# Shaping a nanobody against an HxlR family regulator

The surface this nanobody covers combines exposed strands, neighbouring helices and short connecting loops. It belongs to the target, an HxlR family transcriptional regulator from Aerococcus. The structures and binding effects described here are computed, so treat them as plausible estimates rather than measurements.

Target sequence: MSEQHIPSLCRKFEQGFQLLGKKWNGLIIQSLLKGPLRFSELRDHIDGISDRVLTERLRELTCLGILERVTQCSDCHKYTYYALTQKGQDLETVLTSLHSWSDEWVELDK

Starting nanobody: EVQLLESGGGEVQPGGSLRLSCAASGFTSSNYVSSWYRQAPGKQREWVSVIYPNGKTLYAESVKGRFTISRDNAKNTLYLQMSSLRAEDTAVYYCVRYVVGNGYGPVEAELYWGQGTLVTVKP

Predicted starting complex, target first:
């Protein structure tokens, strides 16, 4: 019994692509592959992102389970870092492949 | 009380090897990310290597092929096997640990640093 095909893209792939296709998300995740970073460190690593946008993206990525907040106790102070969860770390191979493709094919027009 | 204690640092000749250890105590979870950082005199602290709960490892380009991160979960100990050591590897090496979430719901995790162990590669 043939019927008109549902689009070949699966829902899970679409959601993954929408996650990485949002401006800044890939750069945030890439920055965190090396370990936990504070808000200010992420802002400084990602040229052009505003505090408002970074705050929103960190909240969204945390809600999606890509990131988590971790705290360092030092003396009487707590310092908040963002770190990849296991779910977030599993995107490393995707980002590495994208980096390789971009190195070969992307031309920067100025 | 949660503690990370590094050991195994010392002086070594260029091309030599050292094995650093980081003994962890007071942790109640085995689902953690463990990492090595280093800080050379007058420089910013830099990431060296990481091992994730699933055993995946990543290395800084400057140490890839020369350093190996590993762990012994039964002893709650993290290792860094360093070989082909160079003068630029001279630094205080720190271990770092935090409990990694699975992505379900908010979990506040603490990030812990060790006190550091000095590695000196003599000229």
């Amino acid at each position: 019994m043939s019927e008109q095909h549902i689009p070949s893209l699966c829902r899970k792939f679409e959601q993954g692509f929408q996650l990485l296709g949002k401006k800044w998300n890939g750069l945030i995740i890439q920055s965190l592959l090396k370990g936990p970073l504070r808000f200010s460190e992420l802002r400084d690593h990602i040229d052009g992102i505003s505090d408002r946008v970074l705050t929103e993206r960190l909240r969204e990525l945390t809600c999606l389970g890509i990131l988590e907040r971790v705290t360092q106790c030092s003396d009487c102070h707590k310092y908040t870092y963002y770190a990849l969860t296991q779910k977030g770390q599993d995107l490393e191979t995707v980002l590495t492949s994208l980096h390789s493709w971009s190195d070969e094919w992307v031309e920067l027009d100025k | 009380e949660v503690q990370l204690l590094e050991s195994g640092g010392g002086e070594v000749q260029p091309g030599g090897s050292l094995r650093l250890s980081c003994a962890a105590s007071g942790f109640t979870s085995s689902n953690y990310v463990s990492s090595w950082y280093r800080q050379a005199p007058g420089k910013q602290r830099e990431w060296v290597s990481v091992i994730y709960p699933n055993g995946k490892t990543l290395y800084a380009e400057s140490v890839k092929g020369r350093f190996t991160i590993s762990r012994d979960n039964a002893k709650n100990t993290l290792y860094l096997q360093m070989s082909s050591l160079r003068a630029e590897d001279t630094a205080v090496y720190y271990c770092v640990r935090y409990v990694v979430g699975n992505g379900y719901g908010p979990v506040e995790a603490e990030l812990y640093w060790g006190q550091g162990t000095l590695v000196t590669v003599k000229p």

Numbering runs sequentially along each chain, not by an antibody scheme. Target residues are marked as such; all others are the binder's.

At the start, CDR2 meets target helix residues Q89 and E92, while framework W47 rests on target K34. CDR3 stretches from target Q86 to the strand carrying target V70 and T71. Each step alters the reference, meaning the best design so far.

## The helix and the strand edge

Step 1. What happens with Y52→R, V99→A and V107→I?

Prediction: Computed binding goes up, and this becomes the reference. R52 lies against target Q89 as tyrosine did, but adds hydrogen bonds to it and to the backbone of target L33. The larger I107 settles against target E68, which position 99 still only grazes. Arginine's reach and hydrogen-bond donors plausibly help, though no change is isolated.

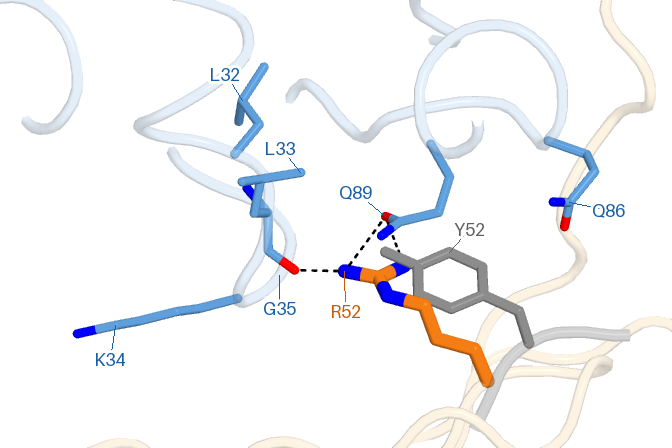
Y52→R near target L33, K34 and Q89, with the old side chain gray, the new one orange and the target blue. In every panel, a dashed line is a polar contact in that particular model; the text goes by what most predictions agree on, which may be fewer bonds.

Step 2. How do K56→R, A109→S and E110→Y fare?

Prediction: The result is a better predicted binder, and all three carry forward. Position 56 keeps its salt bridge to target E92. S109 retains the backbone hydrogen bond to target T71, though not the one to target R69, and R52 loses its hydrogen bond to target Q89. Y110 lies on target T71 and C73, where its ring may offer more packing surface than the loosely engaged glutamate.

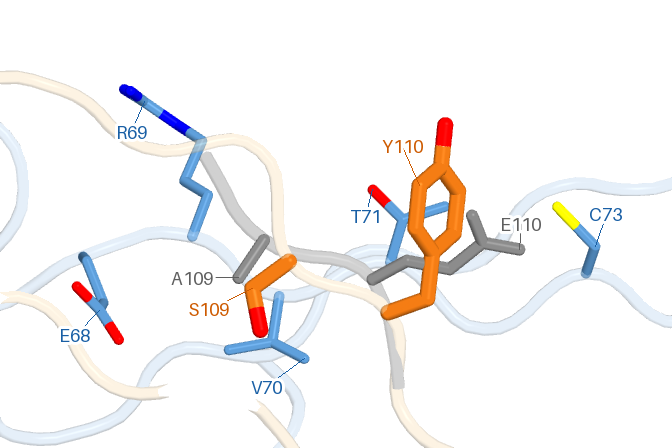
A109→S and E110→Y beside target V70, T71 and C73.

Step 3. What follows from R56→Y, L58→D and G101→S?

Prediction: Computed binding goes down sharply, so the reference stands. Y56 and D58 give up contacts with target E92 and L33 respectively, and the reference's salt bridge from R52 to target E92 also disappears. S101 adds a hydrogen bond to target E68. Removing a positive charge and adding a negative one probably suits the acidic helix patch poorly.

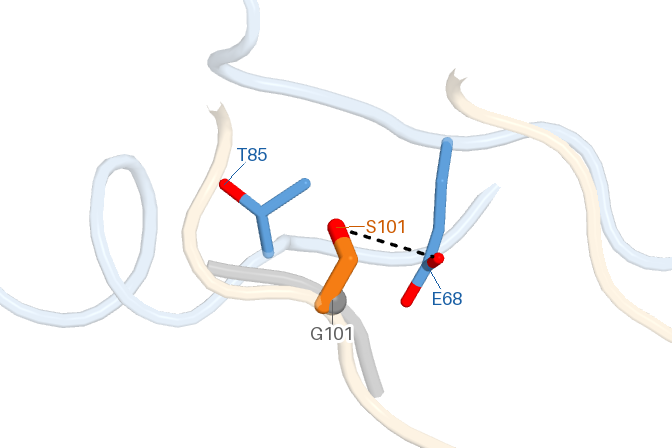
G101→S near target E68 and T85.

Step 4. What about R52→F, G103→S and I107→K?

Prediction: This is a far poorer predicted binder, with no reliable placement on the target. Phenylalanine cannot reproduce arginine's polar bonds to target L33 and E92. That is one possible cause, but the changes beside target G65 and E68 could also contribute.

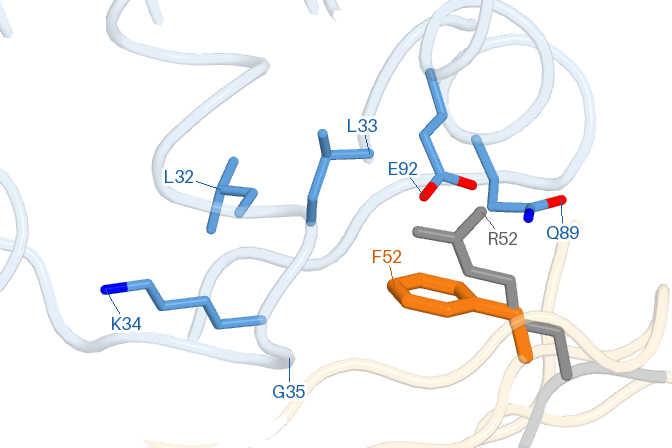
R52→F near target L33, Q89 and E92.

## The CDR3 turn and its neighbours

Step 5. What does N102→T do alone?

Prediction: Computed binding goes down. Asparagine only brushes target T85 to K87, whereas T102 forms a backbone hydrogen bond with target K87. Farther along, Y110 loses contact with target C73, which may offset the local gain.

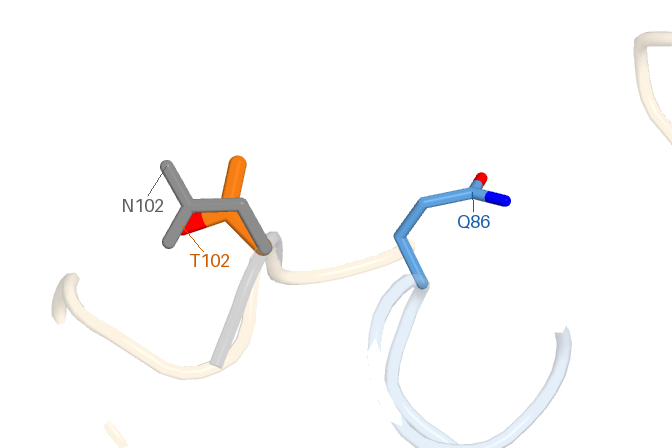
N102→T beside target Q86.

Step 6. Where do N31→G, R56→K and G103→A lead?

Prediction: They give a much poorer predicted binder. G31 loses a faint contact with target Q86, K56 keeps the salt bridge, and A103 remains peripheral. Meanwhile R52 trades its bonds to target L33 and E92 for others at target L84 to Q86, and V100 leaves target T85. This rearrangement may be the cost.

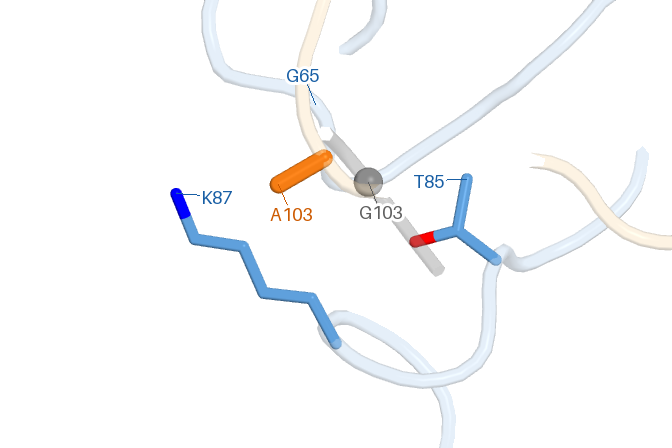
G103→A near target G65, T85 and K87.

Step 7. How does G101→S behave by itself?

Prediction: Computed binding goes down. Serine's side chain bonds to target E68, but glycine's backbone bonds to target E68 and Q86 vanish. I107, S109 and Y110 also lose strand contacts, despite gains by N31 and R52. Glycine may fit this turn more easily, although serine preserves those backbone bonds in step 3.

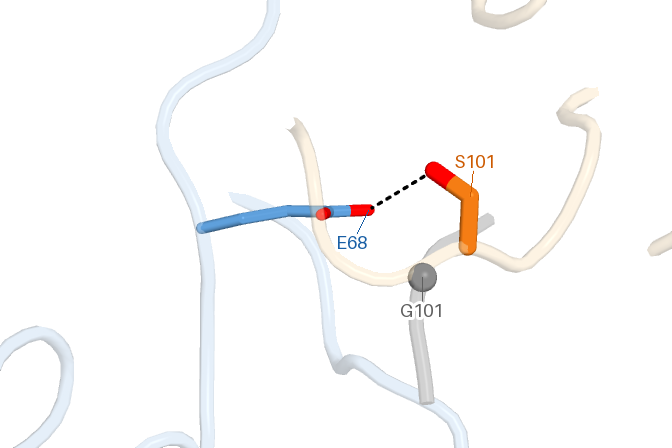
G101→S beside target E68.

Step 8. What comes of R52→N, V100→Y and S109→H?

Prediction: Computed binding goes down steeply, and no trustworthy complex emerges. Asparagine lacks the length and charge with which R52 reaches target E92. The new rings might also crowd the places where V100 meets target T85 and S109 meets target V70.

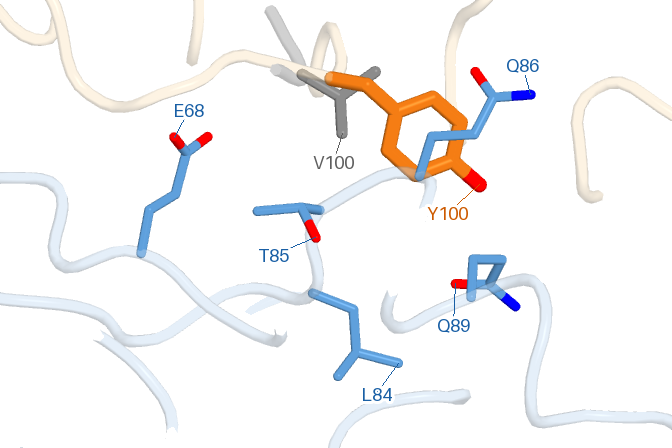
V100→Y near target E68, T85 and Q86.

Step 9. What is the effect of G105→Y?

Prediction: It makes a better predicted binder and joins the reference. Neither residue touches the target steadily, so the contacts do not explain the gain. Replacing a flexible glycine might restrain the loop.

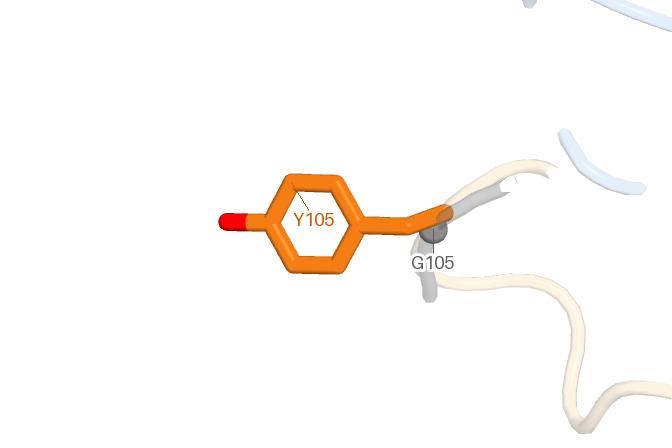
G105→Y, with no target residue close enough to draw.

Step 10. How does N102→T fare with Y105 present?

Prediction: Computed binding is about level, and N102 stays. A glancing contact again becomes a backbone bond to target K87. This time Y110 keeps its contacts, perhaps explaining the difference from step 5.

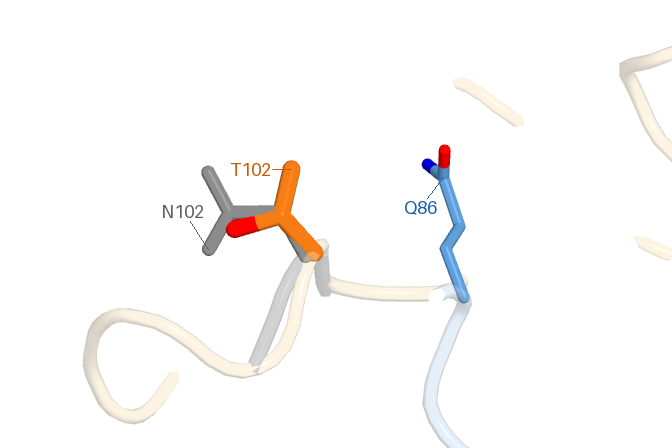
N102→T next to target Q86.

## Along the target strand

Step 11. What happens with N31→D, A99→K and S109→R?

Prediction: This is a far poorer predicted binder. D31 slips away from target Q86, and K99, like alanine, only skims target E68. R109 keeps serine's strand contacts and adds a salt bridge to target E68, while I107 loses its packing there. Contacts also appear elsewhere, so the loss has no clear explanation.

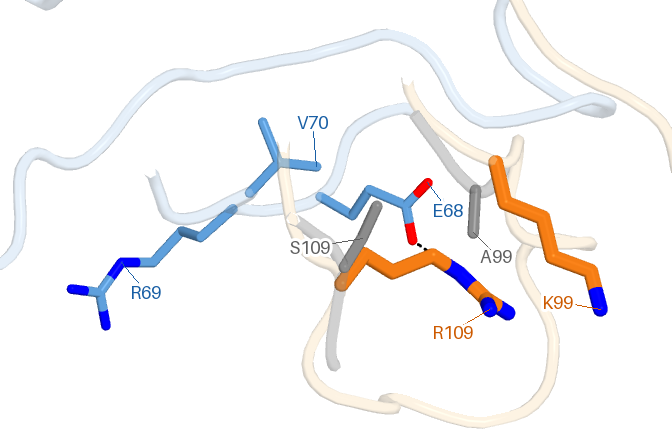
S109→R and A99→K near target E68, R69 and V70.

Step 12. What do R56→K, I107→V and S109→A do together?

Prediction: Computed binding goes down a long way with these starting residues restored. K56 still pairs with target E92, and A109 still holds target V70 and T71. The shorter V107 hardly reaches target E68. That suggests isoleucine's extra carbon matters, though it may not explain the whole drop.

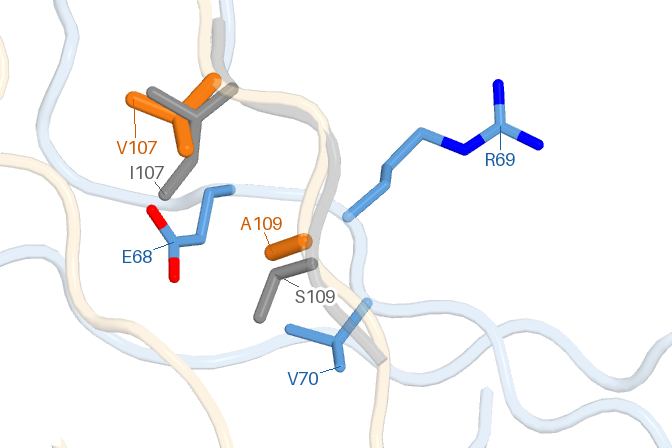
S109→A and I107→V near target E68, R69 and V70.

Step 13. How about R52→V, V100→T and S109→F?

Prediction: The variant is a much poorer predicted binder and cannot be placed with confidence. Valine cannot make arginine's polar bonds, threonine puts a hydroxyl where V100 rests on target T85 and Q86, and phenylalanine adds bulk beside target V70. Any of these could contribute.

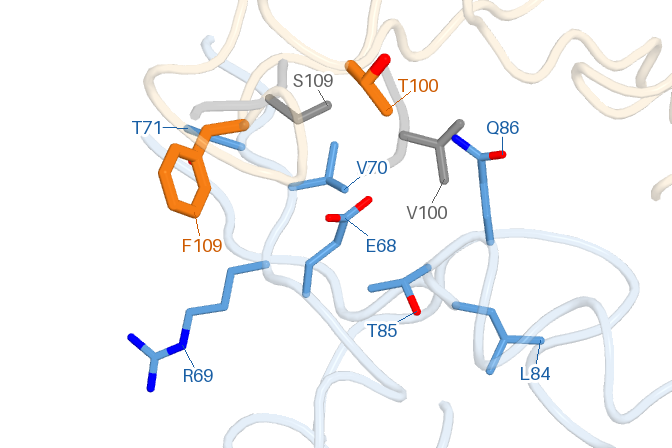
S109→F and V100→T, laid onto the reference pose, near target V70, T71, T85 and Q86.

Step 14. What follows from R52→N, N102→T and S109→Y?

Prediction: Computed binding goes down sharply. N52 loses the bonds to target L33 and E92, and T102 stays marginal. Y109 keeps its backbone bond but shifts its packing from target V70 to target E68, which I107 leaves. A new salt bridge from E108 to target K78 apparently cannot compensate.

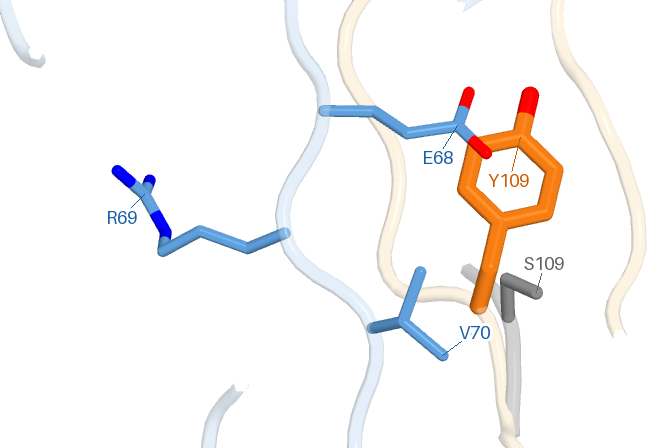
S109→Y beside target E68, R69 and V70.

## The hydrophobic patch and the rim

Step 15. Where do V33→Y, R56→F and L111→F lead?

Prediction: They yield a far poorer predicted binder. Y33 remains on the fringe, and F56 cannot keep the salt bridge to target E92. F111 adds packing on target P36 and V70, while Y98 loses target V70 and A83, suggesting that the two rings compete for space.

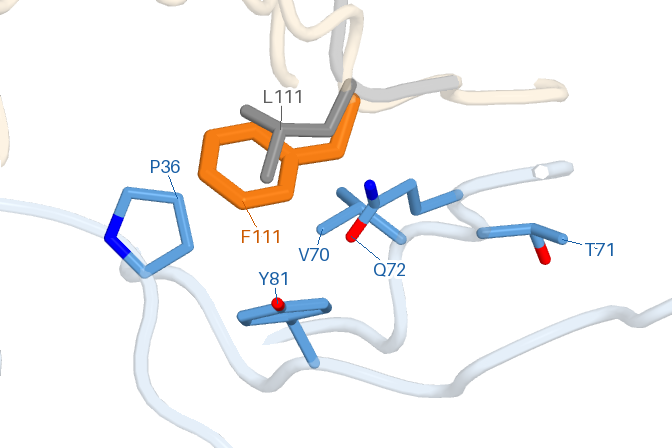
L111→F among target P36, V70, Q72 and Y81.

Step 16. What does Y98→F do?

Prediction: Computed binding is essentially unchanged, and Y98 stays. Both rings cover target P36, V70 and A83, so the hydroxyl seems dispensable on this nonpolar patch.

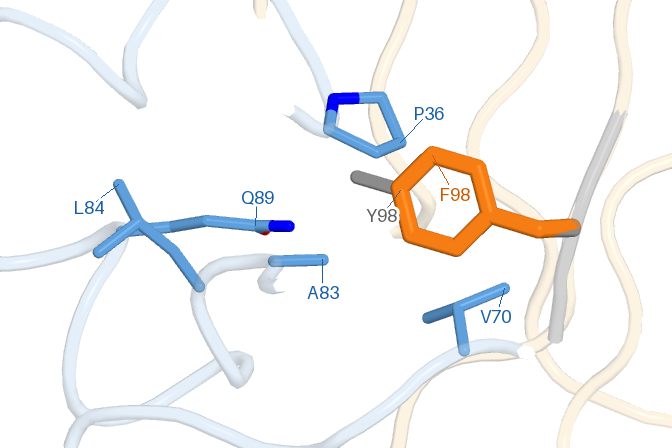
Y98→F near target P36, V70 and A83.

Step 17. How does N31→V fare?

Prediction: Computed binding holds roughly steady, and N31 stays. Polar or nonpolar, the side chain merely brushes target Q86 and probably contributes little.

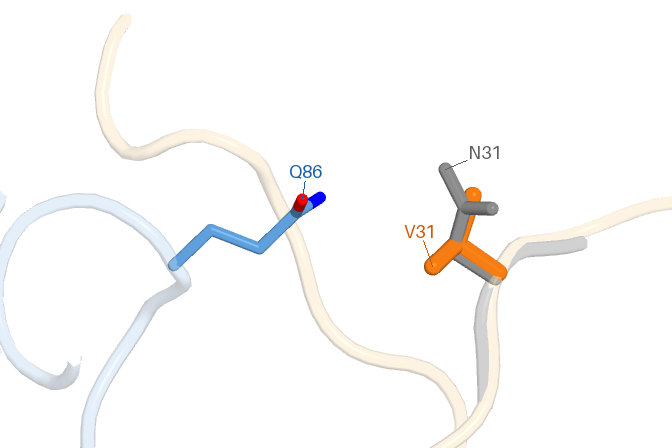
N31→V beside target Q86.

Step 18. What comes of S29→Y, R56→K and Y110→E?

Prediction: Computed binding goes down greatly, leaving no dependable complex. S29 has no steady contact to lose, and lysine can pair with target E92 in other variants. Removing the ring from target T71 and C73 is a plausible cause, but is not isolated.

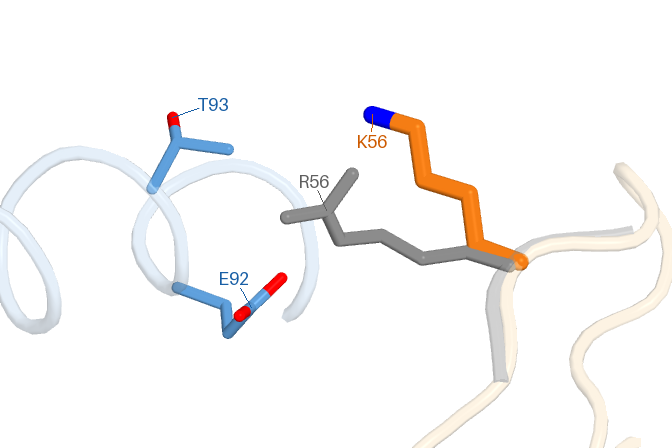
R56→K, laid onto the reference pose, near target E92 and T93.

## The whole interface

The best design is the reference from step 9, carrying Y52→R, K56→R, V99→A, G105→Y, V107→I, A109→S and E110→Y. It is a far better predicted binder than the start, and its modelled interface is moderately confident.

Final nanobody: EVQLLESGGGEVQPGGSLRLSCAASGFTSSNYVSSWYRQAPGKQREWVSVIRPNGRTLYAESVKGRFTISRDNAKNTLYLQMSSLRAEDTAVYYCVRYAVGNGYYPIESYLYWGQGTLVTVKP

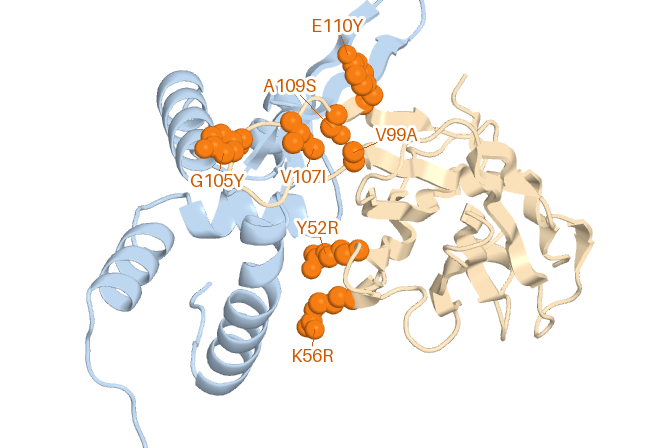
The final complex, with the target pale blue, the binder pale orange and side chains that differ from the start as orange spheres.

At the helices, the predictions favor long, positive side chains: R52 spanning target L33, Q89 and E92, and R56 pairing with target E92, with nonpolar L58 alongside and W47 on target K34. Along the strand, they favor I107 against target E68, a small S109, an aromatic Y110 and L111, with backbone bonds from 109 and 111 to target T71. These preferences rest on grouped changes or, for W47, contacts alone.

Single changes support glycine at 101, beside V100's contact with target T85 and Q86, as well as tyrosine at 105 and either tyrosine or phenylalanine at 98. The predictions disfavor combinations that replace either arginine, put bulk at 109 or loosen I107, even when they gain a hydrogen bond or salt bridge elsewhere.